# Mutating a minibinder against a Pseudomonas tRNA-binding domain-containing protein

The target is a tRNA-binding domain-containing protein from Pseudomonas.

Target sequence: MGLPVREVIDLVSFEKADIRVGQILAISEVEGSRKLLRFTVDFGSFSREILSAIRKERESFSSLVGKQALFLINLQPKEIAGIVSNGLILDLGYSEGLRPTAFIVPEFNVPNGTRLG

Starting binder sequence: SELERRFYRARDRANRLVRQGDPSDAEEINRLIRQIVEIGKELPPAFAARVFRALVNIAEDSLDDEAEEAAREFLEAVQ

Folding the sequences together gives this model.
Amino acid sequence: MGLPVREVIDLVSFEKADIRVGQILAISEVEGSRKLLRFTVDFGSFSREILSAIRKERESFSSLVGKQALFLINLQPKEIAGIVSNGLILDLGYSEGLRPTAFIVPEFNVPNGTRLG
Amino acid sequence: SELERRFYRARDRANRLVRQGDPSDAEEINRLIRQIVEIGKELPPAFAARVFRALVNIAEDSLDDEAEEAAREFLEAVQ
């Protein structure tokens, strides 16, 4: 029994999401949190701090430094643990119990900041 | 069914909020947990394991015990 398809959207709604390739420059723990990781991500013309509560999913995150992944970058900014977070890393399988989740990555490296589409 | 779609929407939204790690979302996460339990009680028996796993999955990354209590409540309700 598979996942049901969500409600239909139009292309305009889909196009509102700004999804880009970012290169992970650094990953650090967040003081006072045992779940949050802080990703420093290069999008070419700018960099961002992006938080995700995935610390416990892997013993080490060092192998991810230098790699590219896909990020949603036009989320409404939130201040979490004293850090302004305005994006999320795209991954697969969390709700189905996959641990660690699988990051979505470009088929081959592309310039940082390359947009979906 | 509509009820199935509502279950998955609540599950996925709760998990997205948990993964953001924002403590101010605790009340909304708990509201979604209650919604999952109520929807789950109305779903066909074939969904019971999936509803239970959804609650357990939320509980794994929660600091309070609301999702764990909800998982226990749901299991009792469907036995």

All structures and binding outcomes here are computed predictions, and none has been measured.

## 1. Positions 5, 12 and 50

The reference, meaning the best design so far, is initially the starting binder. This variant mutates its arginine 5 to proline, aspartate 12 to alanine and arginine 50 to tyrosine. Arg5 rests on target Pro4, Asp12 forms a salt bridge with target Arg6 and a hydrogen bond with target Ser95, and Arg50 lies against target Met1.

Predicted affinity is about the same. Pro5 and Ala12 give up nearly all the old contacts, while Tyr50 stays against Met1 and hydrogen-bonds to its backbone. Gains may offset losses, but the individual effects cannot be separated.

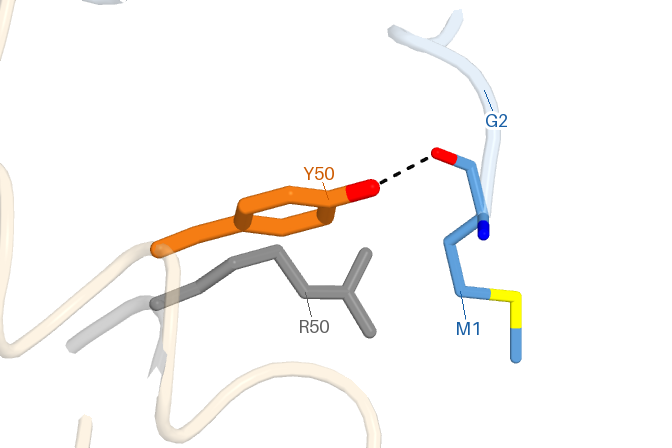
Arginine 50 to tyrosine beside target Met1 and Gly2, with the old side chain gray, the new one orange and target residues blue. Throughout, dashed lines are the polar contacts of just the one model drawn; the text goes by what most predictions agree on, which may be fewer bonds.

## 2. Positions 12, 19 and 46

Next come aspartate 12 to methionine, arginine 19 to histidine and alanine 46 to tryptophan. Arg19, in the binder's first helix, forms salt bridges with target Glu57 and Asp91, leans on Tyr94 and shares a backbone hydrogen bond with Ala53. Asp12 pairs with target Arg6, and Ala46 grazes target Met1.

Predicted affinity is far lower, and the binder cannot be placed reliably. Lost salt bridges are a plausible cause, though any of the mutations could contribute.

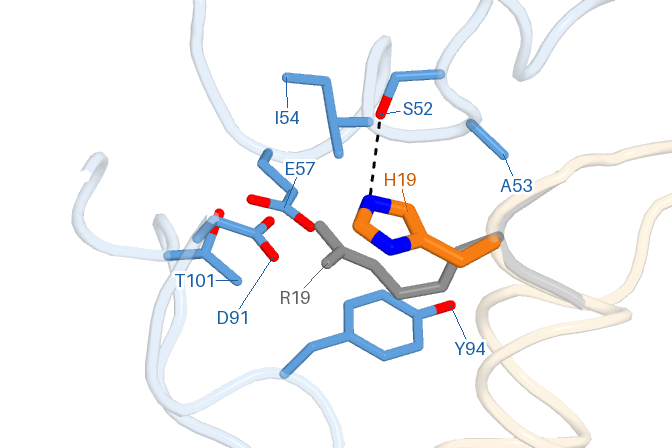
Arginine 19 to histidine near target Glu57, Asp91 and Tyr94.

## 3. Position 11

The mutation is arginine 11 to isoleucine. From the first helix, Arg11 pairs with target Glu96, lies against target Ser95 and hydrogen-bonds to that serine's backbone.

There is little change in predicted affinity. Ile11 only brushes Ser95, and binder Asp12 loses its bond to it. New contacts, including binder Gln20 with target Ile80, may compensate.

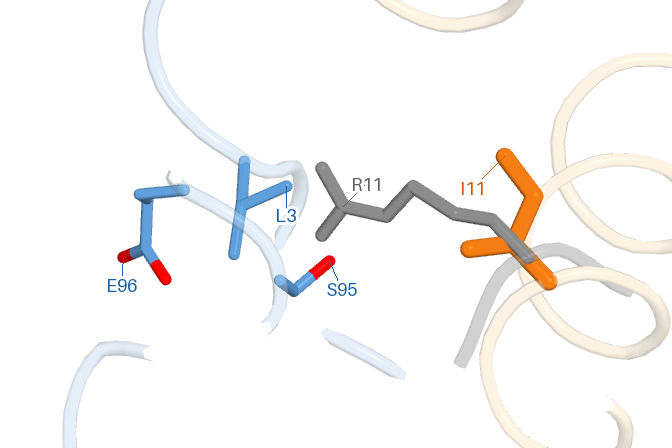
Arginine 11 to isoleucine beside target Leu3, Ser95 and Glu96.

## 4. Position 46

In the third helix, alanine 46 to threonine alters a residue that hardly reaches target Met1.

Predicted affinity stays level. Thr46 makes no lasting target contact, and binder Phe47 leaves Met1. This edge of the interface seems to tolerate a small polar side chain.

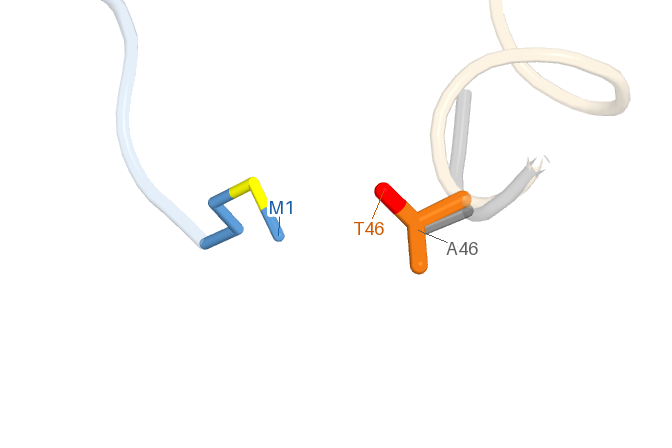
Alanine 46 to threonine near target Met1.

## 5. Position 19

Arginine 19 to glutamine replaces the partner of target Glu57 and Asp91 with a neutral residue.

The variant has far lower predicted affinity, with no dependable binding arrangement. Glutamine can form hydrogen bonds but is shorter and uncharged, which suggests that this acidic site needs arginine's charge, its reach or both.

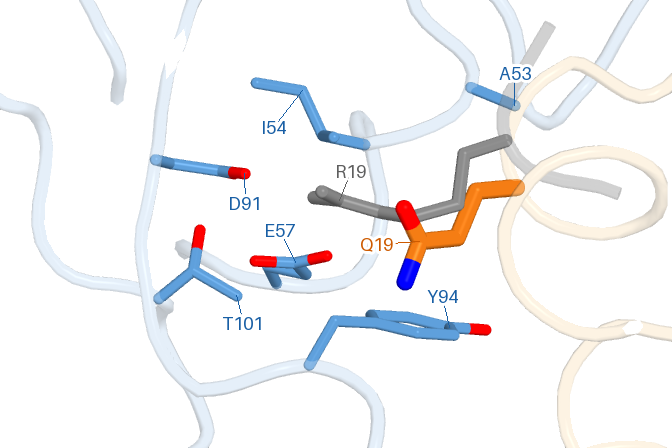
Arginine 19 to glutamine, overlaid on the reference pose near target Glu57, Asp91 and Tyr94.

## 6. Position 61

Here the mutation is aspartate 61 to proline, in the third helix. Asp61 hydrogen-bonds to target Tyr94 and, through its backbone, to target Lys35.

Predicted affinity is much lower, and the model settles on no trustworthy complex. Proline lacks an amide hydrogen and restricts the backbone, so it may distort the helix where these bonds form.

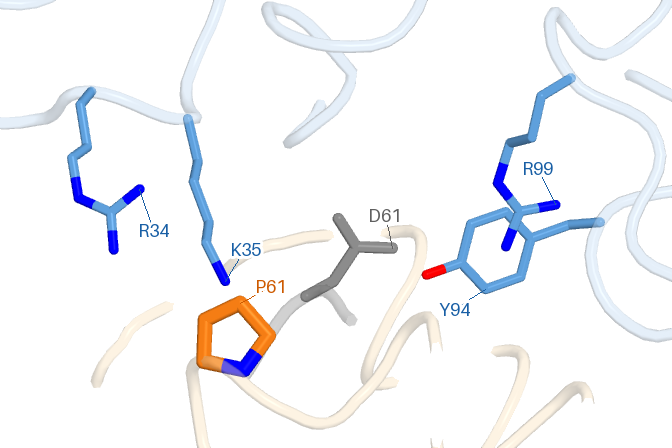
Aspartate 61 to proline, overlaid on the reference pose near target Lys35, Tyr94 and Arg99.

## 7. Position 50

Arginine 50 to methionine changes a third-helix side chain that lies against target Met1.

The result is far lower predicted affinity. Met50 has no persistent contact with the target, but so small a loss does not explain so large a drop.

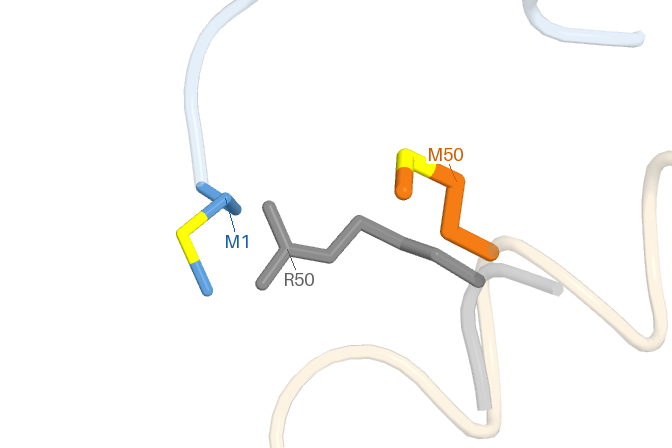
Arginine 50 to methionine near target Met1.

## 8. Position 21

Glycine 21 to lysine adds a side chain in the loop after the first helix, where Gly21 skims target Leu36, Ala53 and Ile80.

Predicted affinity is essentially unchanged. Lys21 settles against target Lys35, Leu36 and Ala53, but brings its positive charge close to that of Lys35. Binder Arg19 also loses its bonds to Ala53 and Glu57. These costs may cancel the added packing.

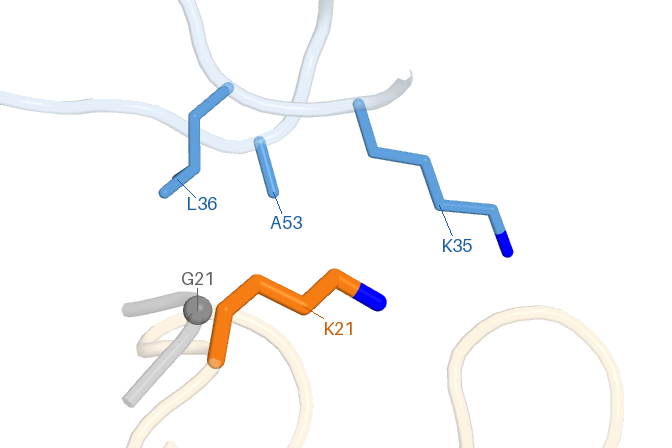
Glycine 21 to lysine beside target Lys35, Leu36 and Ala53.

## 9. Positions 8, 19 and 61

This variant combines tyrosine 8 to phenylalanine, arginine 19 to aspartate and aspartate 61 to threonine. Tyr8 covers target Leu3 and Pro4, Arg19 meets the target's acidic pair, and Asp61 bonds to target Lys35 and Tyr94.

Predicted affinity falls far below the reference, and no reliable pose emerges. Repulsion of Asp19 by Glu57 and Asp91 is a likely contributor, although the variant does not isolate it.

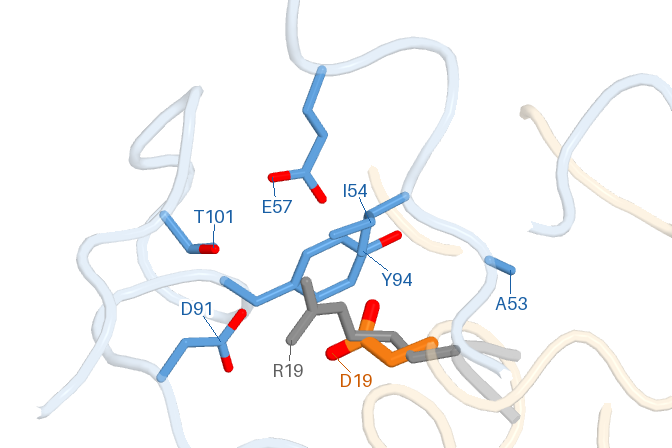
Arginine 19 to aspartate, overlaid on the reference pose near target Glu57, Asp91 and Tyr94.

## 10. Positions 11, 12 and 19

The first helix receives arginine 11 to asparagine, aspartate 12 to asparagine and arginine 19 to aspartate. The old residues pair with target Glu96, Arg6 and the Glu57–Asp91 site, respectively.

Again predicted affinity is far lower, with the binder's placement uncertain. Removing so many complementary charges probably undermines this face of the helix.

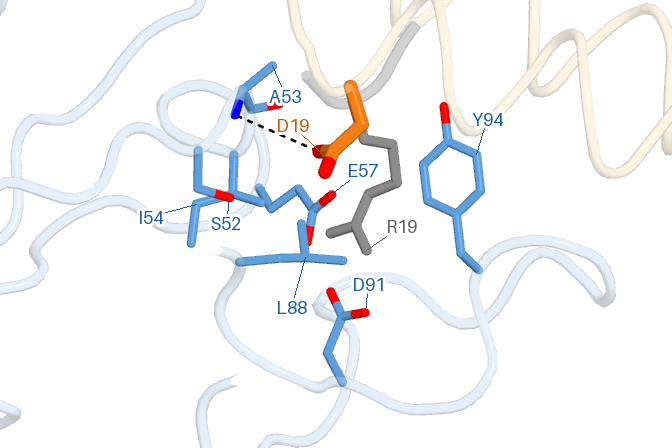
Arginine 19 to aspartate near target Ala53, Glu57, Asp91 and Tyr94.

## 11. Position 11

Arginine 11 to leucine replaces the residue that engages target Ser95 and Glu96.

Predicted affinity is lower. Leu11 scarcely reaches Ser95, the salt bridge is gone, and binder Arg5 leaves target Pro4. Isoleucine has similar losses without the penalty, so these contacts do not fully explain the outcome.

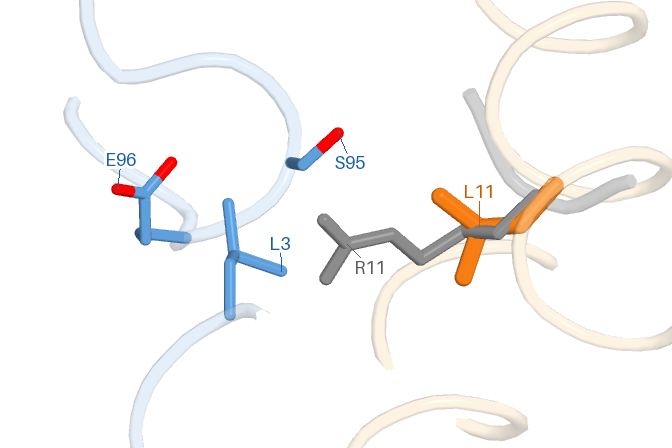
Arginine 11 to leucine beside target Leu3, Ser95 and Glu96.

## 12. Positions 25, 50 and 61

The mutations are aspartate 25 to glutamine, arginine 50 to valine and aspartate 61 to leucine. Asp25, in the second helix, forms a salt bridge with target Lys78. Arg50 touches target Met1, and Asp61 bonds to target Lys35 and Tyr94.

Together they leave predicted affinity about where it was. Gln25 and Val50 make little or no contact, but Leu61 keeps the backbone bond and nestles against target Lys35, Ala53 and Tyr94. Binder Asn57 also gains bonds to target Tyr94 and Ser95. These additions may balance the losses.

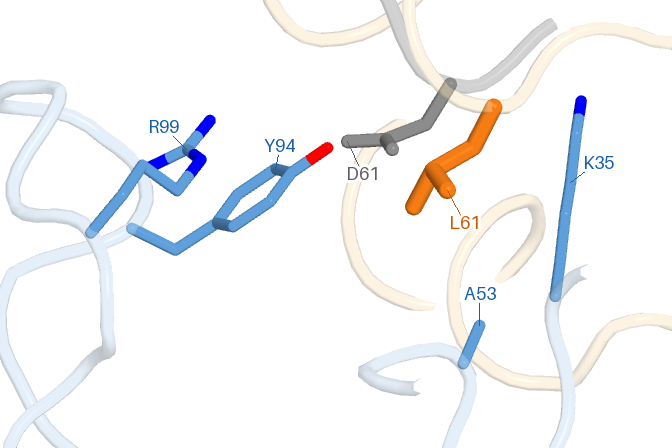
Aspartate 61 to leucine among target Lys35, Ala53, Tyr94 and Arg99.

## 13. Position 18

Valine 18 to tryptophan enlarges a first-helix residue in light contact with target Ala53 and Tyr94.

This gives much lower predicted affinity. Trp18 presses on target Lys35 and hydrogen-bonds to Tyr94, but binder Asn57 loses its bonds to target Tyr94 and Arg99, and binder Asp61 its bond to Lys35. The bulky ring may displace the third helix.

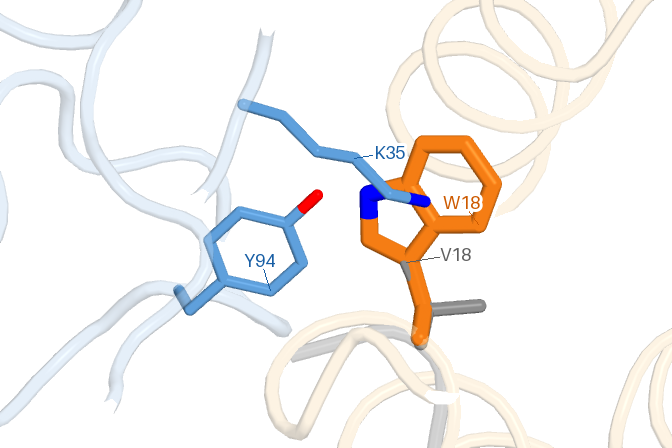
Valine 18 to tryptophan beside target Lys35 and Tyr94.

## 14. Positions 19, 46 and 50

Arginine 19 to glutamate accompanies alanine 46 to valine and arginine 50 to tyrosine. Arg19 bridges target Glu57 and Asp91, while the other two sit by target Met1.

Predicted affinity is far lower, and the complex is too uncertain to show contacts. A negative charge facing the acidic site is the likeliest cause, in keeping with every other replacement of Arg19.

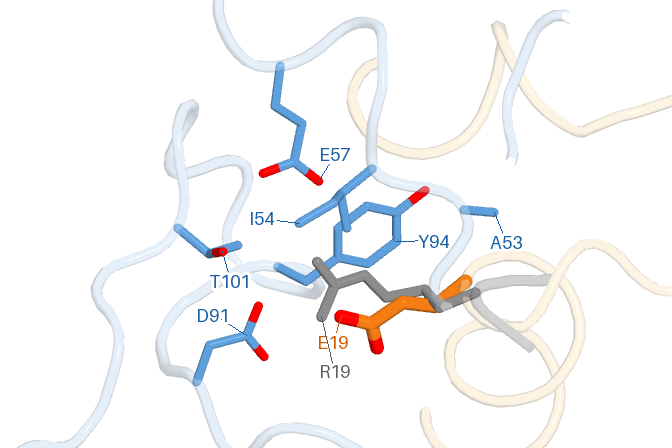
Arginine 19 to glutamate, overlaid on the reference pose near target Glu57, Asp91 and Tyr94.

## 15. Position 25

Aspartate 25 to isoleucine puts a hydrophobic side chain in place of a salt-bridge partner of target Lys78.

Much lower predicted affinity follows. Ile25 only grazes Lys78, while binder Arg9 and Arg11 lose contacts with target Glu7 and Ser95, respectively. Variant 12 also loses the Lys78 bridge without a net penalty, so either its other mutations compensate or branched, nonpolar isoleucine fits especially poorly here.

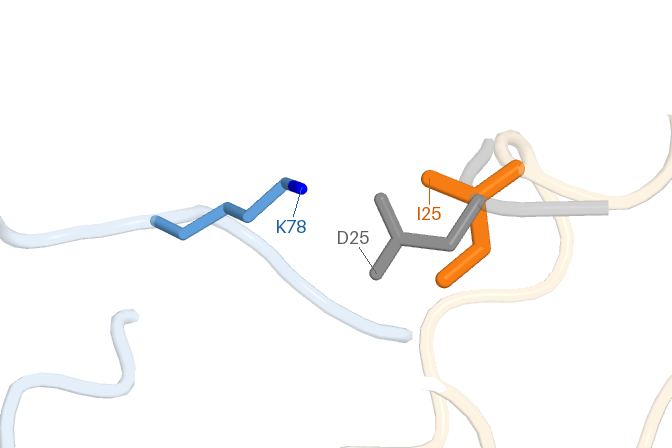
Aspartate 25 to isoleucine near target Lys78.

## 16. Position 15

Asparagine 15 to tryptophan changes a first-helix residue that rests on target Tyr94 and hydrogen-bonds to target Ser95.

Predicted affinity is far lower. Trp15 lies against both residues but makes no hydrogen bond to Ser95, and binder Arg11 and Asp12 lose theirs too. The large ring probably crowds a site that favors a polar partner.

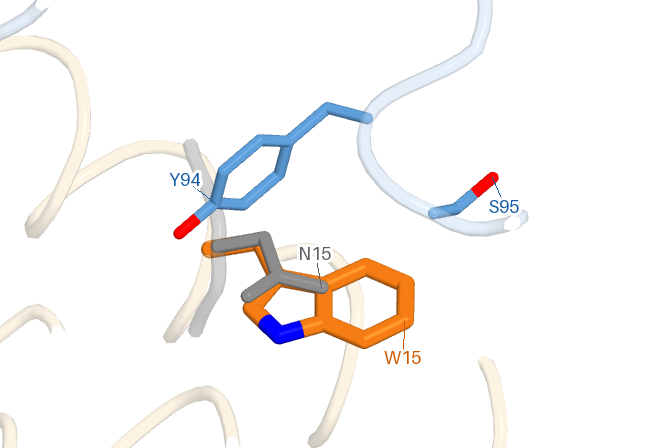
Asparagine 15 to tryptophan beside target Tyr94 and Ser95.

## 17. Position 15

Asparagine 15 to histidine alters the same neighbor of target Tyr94 and Ser95.

Predicted affinity is higher, and this variant becomes the reference. His15 packs against both residues and retains the hydrogen bond to Ser95. Binder Arg11 and Asp12 lose their bonds to that serine, as they do with tryptophan, so the advantage plausibly comes from a compact ring that both packs and bonds. Elsewhere, binder Arg53 now meets target Gly97, close to target Arg99.

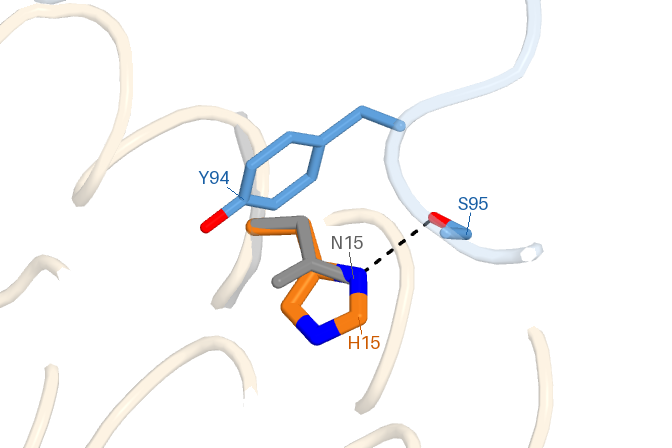
Asparagine 15 to histidine beside target Tyr94 and Ser95.

## 18. Positions 47, 53 and 63

With His15 in place, the mutations are phenylalanine 47 to leucine and arginine 53 to glutamine in the third helix, and leucine 63 to proline in the following loop. Phe47 touches target Met1, Arg53 lies on Gly97 near the positive Arg99, and Leu63 rests on target Lys35.

The combination has higher predicted affinity, and all three mutations join the reference. Leu47 keeps the Met1 contact, while Gln53 and Pro63 only skim the target. Binder Glu60 regains its salt bridge with Arg99, and binder Asn57 bonds to the backbone of target Ser95. Relief of repulsion near Arg99 may help, but no single mutation can be credited.

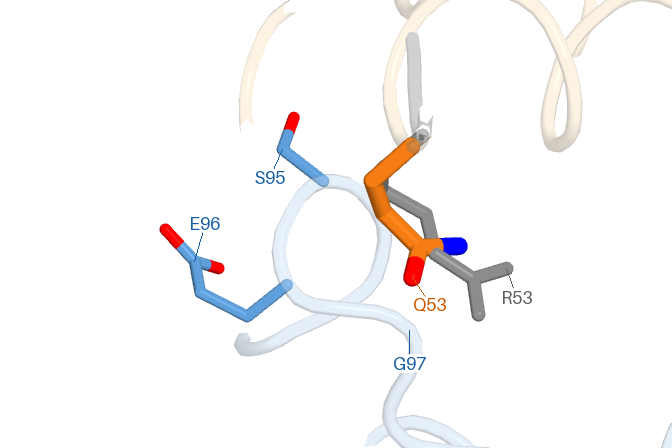
Arginine 53 to glutamine near target Ser95, Glu96 and Gly97.

## 19. Position 9

Arginine 9 to alanine shortens a first-helix residue. Arg9 pairs with target Glu7 in the starting design but has no stable contact in the current reference.

Predicted affinity is about equal, so the mutation is not carried forward. Ala9 makes no lasting contact either, suggesting that this position now contributes little.

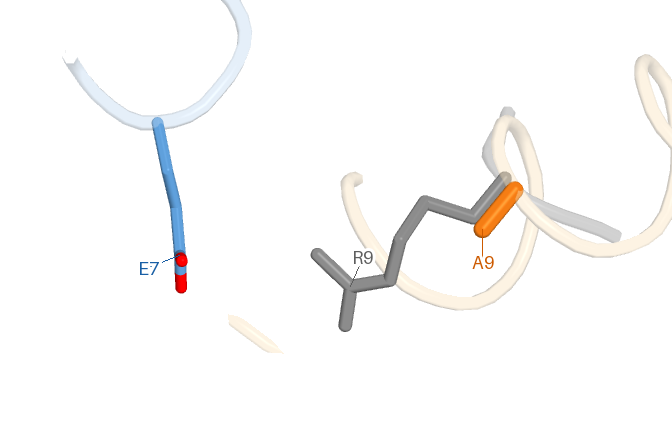
Arginine 9 to alanine near target Glu7.

## What the predictions favor

The best design is variant 18, which carries His15, Leu47, Gln53 and Pro63 and has higher predicted affinity than the start.

Final binder sequence: SELERRFYRARDRAHRLVRQGDPSDAEEINRLIRQIVEIGKELPPALAARVFQALVNIAEDSPDDEAEEAAREFLEAVQ

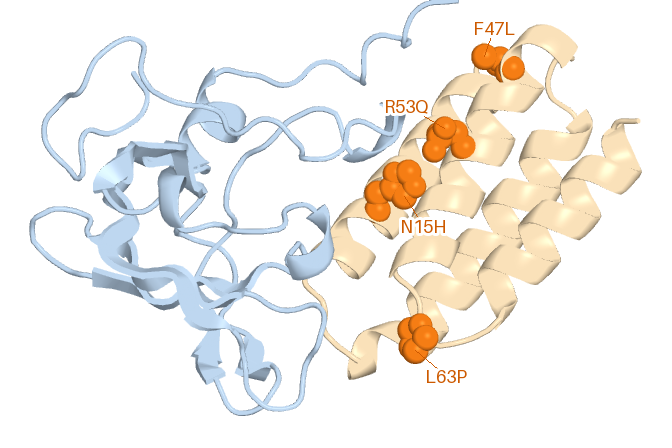
The final complex, with the target pale blue, the binder pale orange and side chains that differ from the start as orange spheres.

The predictions most clearly favor arginine at binder position 19, facing target Glu57 and Asp91. At position 15 they favor histidine, which packs on target Tyr94 and Ser95 while keeping a hydrogen bond. Binder Asn57 and Asp61 add hydrogen bonds around Tyr94, although leucine at 61 is tolerated in one combination.

Around this center, the best design matches charges: binder Asp22 and Asp25 with target Lys78, Glu60 with target Arg99, Arg11 with target Glu96 and Asp12 with target Arg6. The last two pairs can be lost in some variants without net cost. Binder Tyr8 and Leu47 cover the target's nonpolar N-terminal residues, and a neutral residue at 53 may suit the neighborhood of Arg99.

The predictions argue against replacing Arg19, and against tryptophan at 15 or 18, proline at 61, isoleucine at 25, methionine at 50 and, less strongly, leucine at 11. Added bulk near target Tyr94 appears unfavorable when it costs the surrounding hydrogen bonds.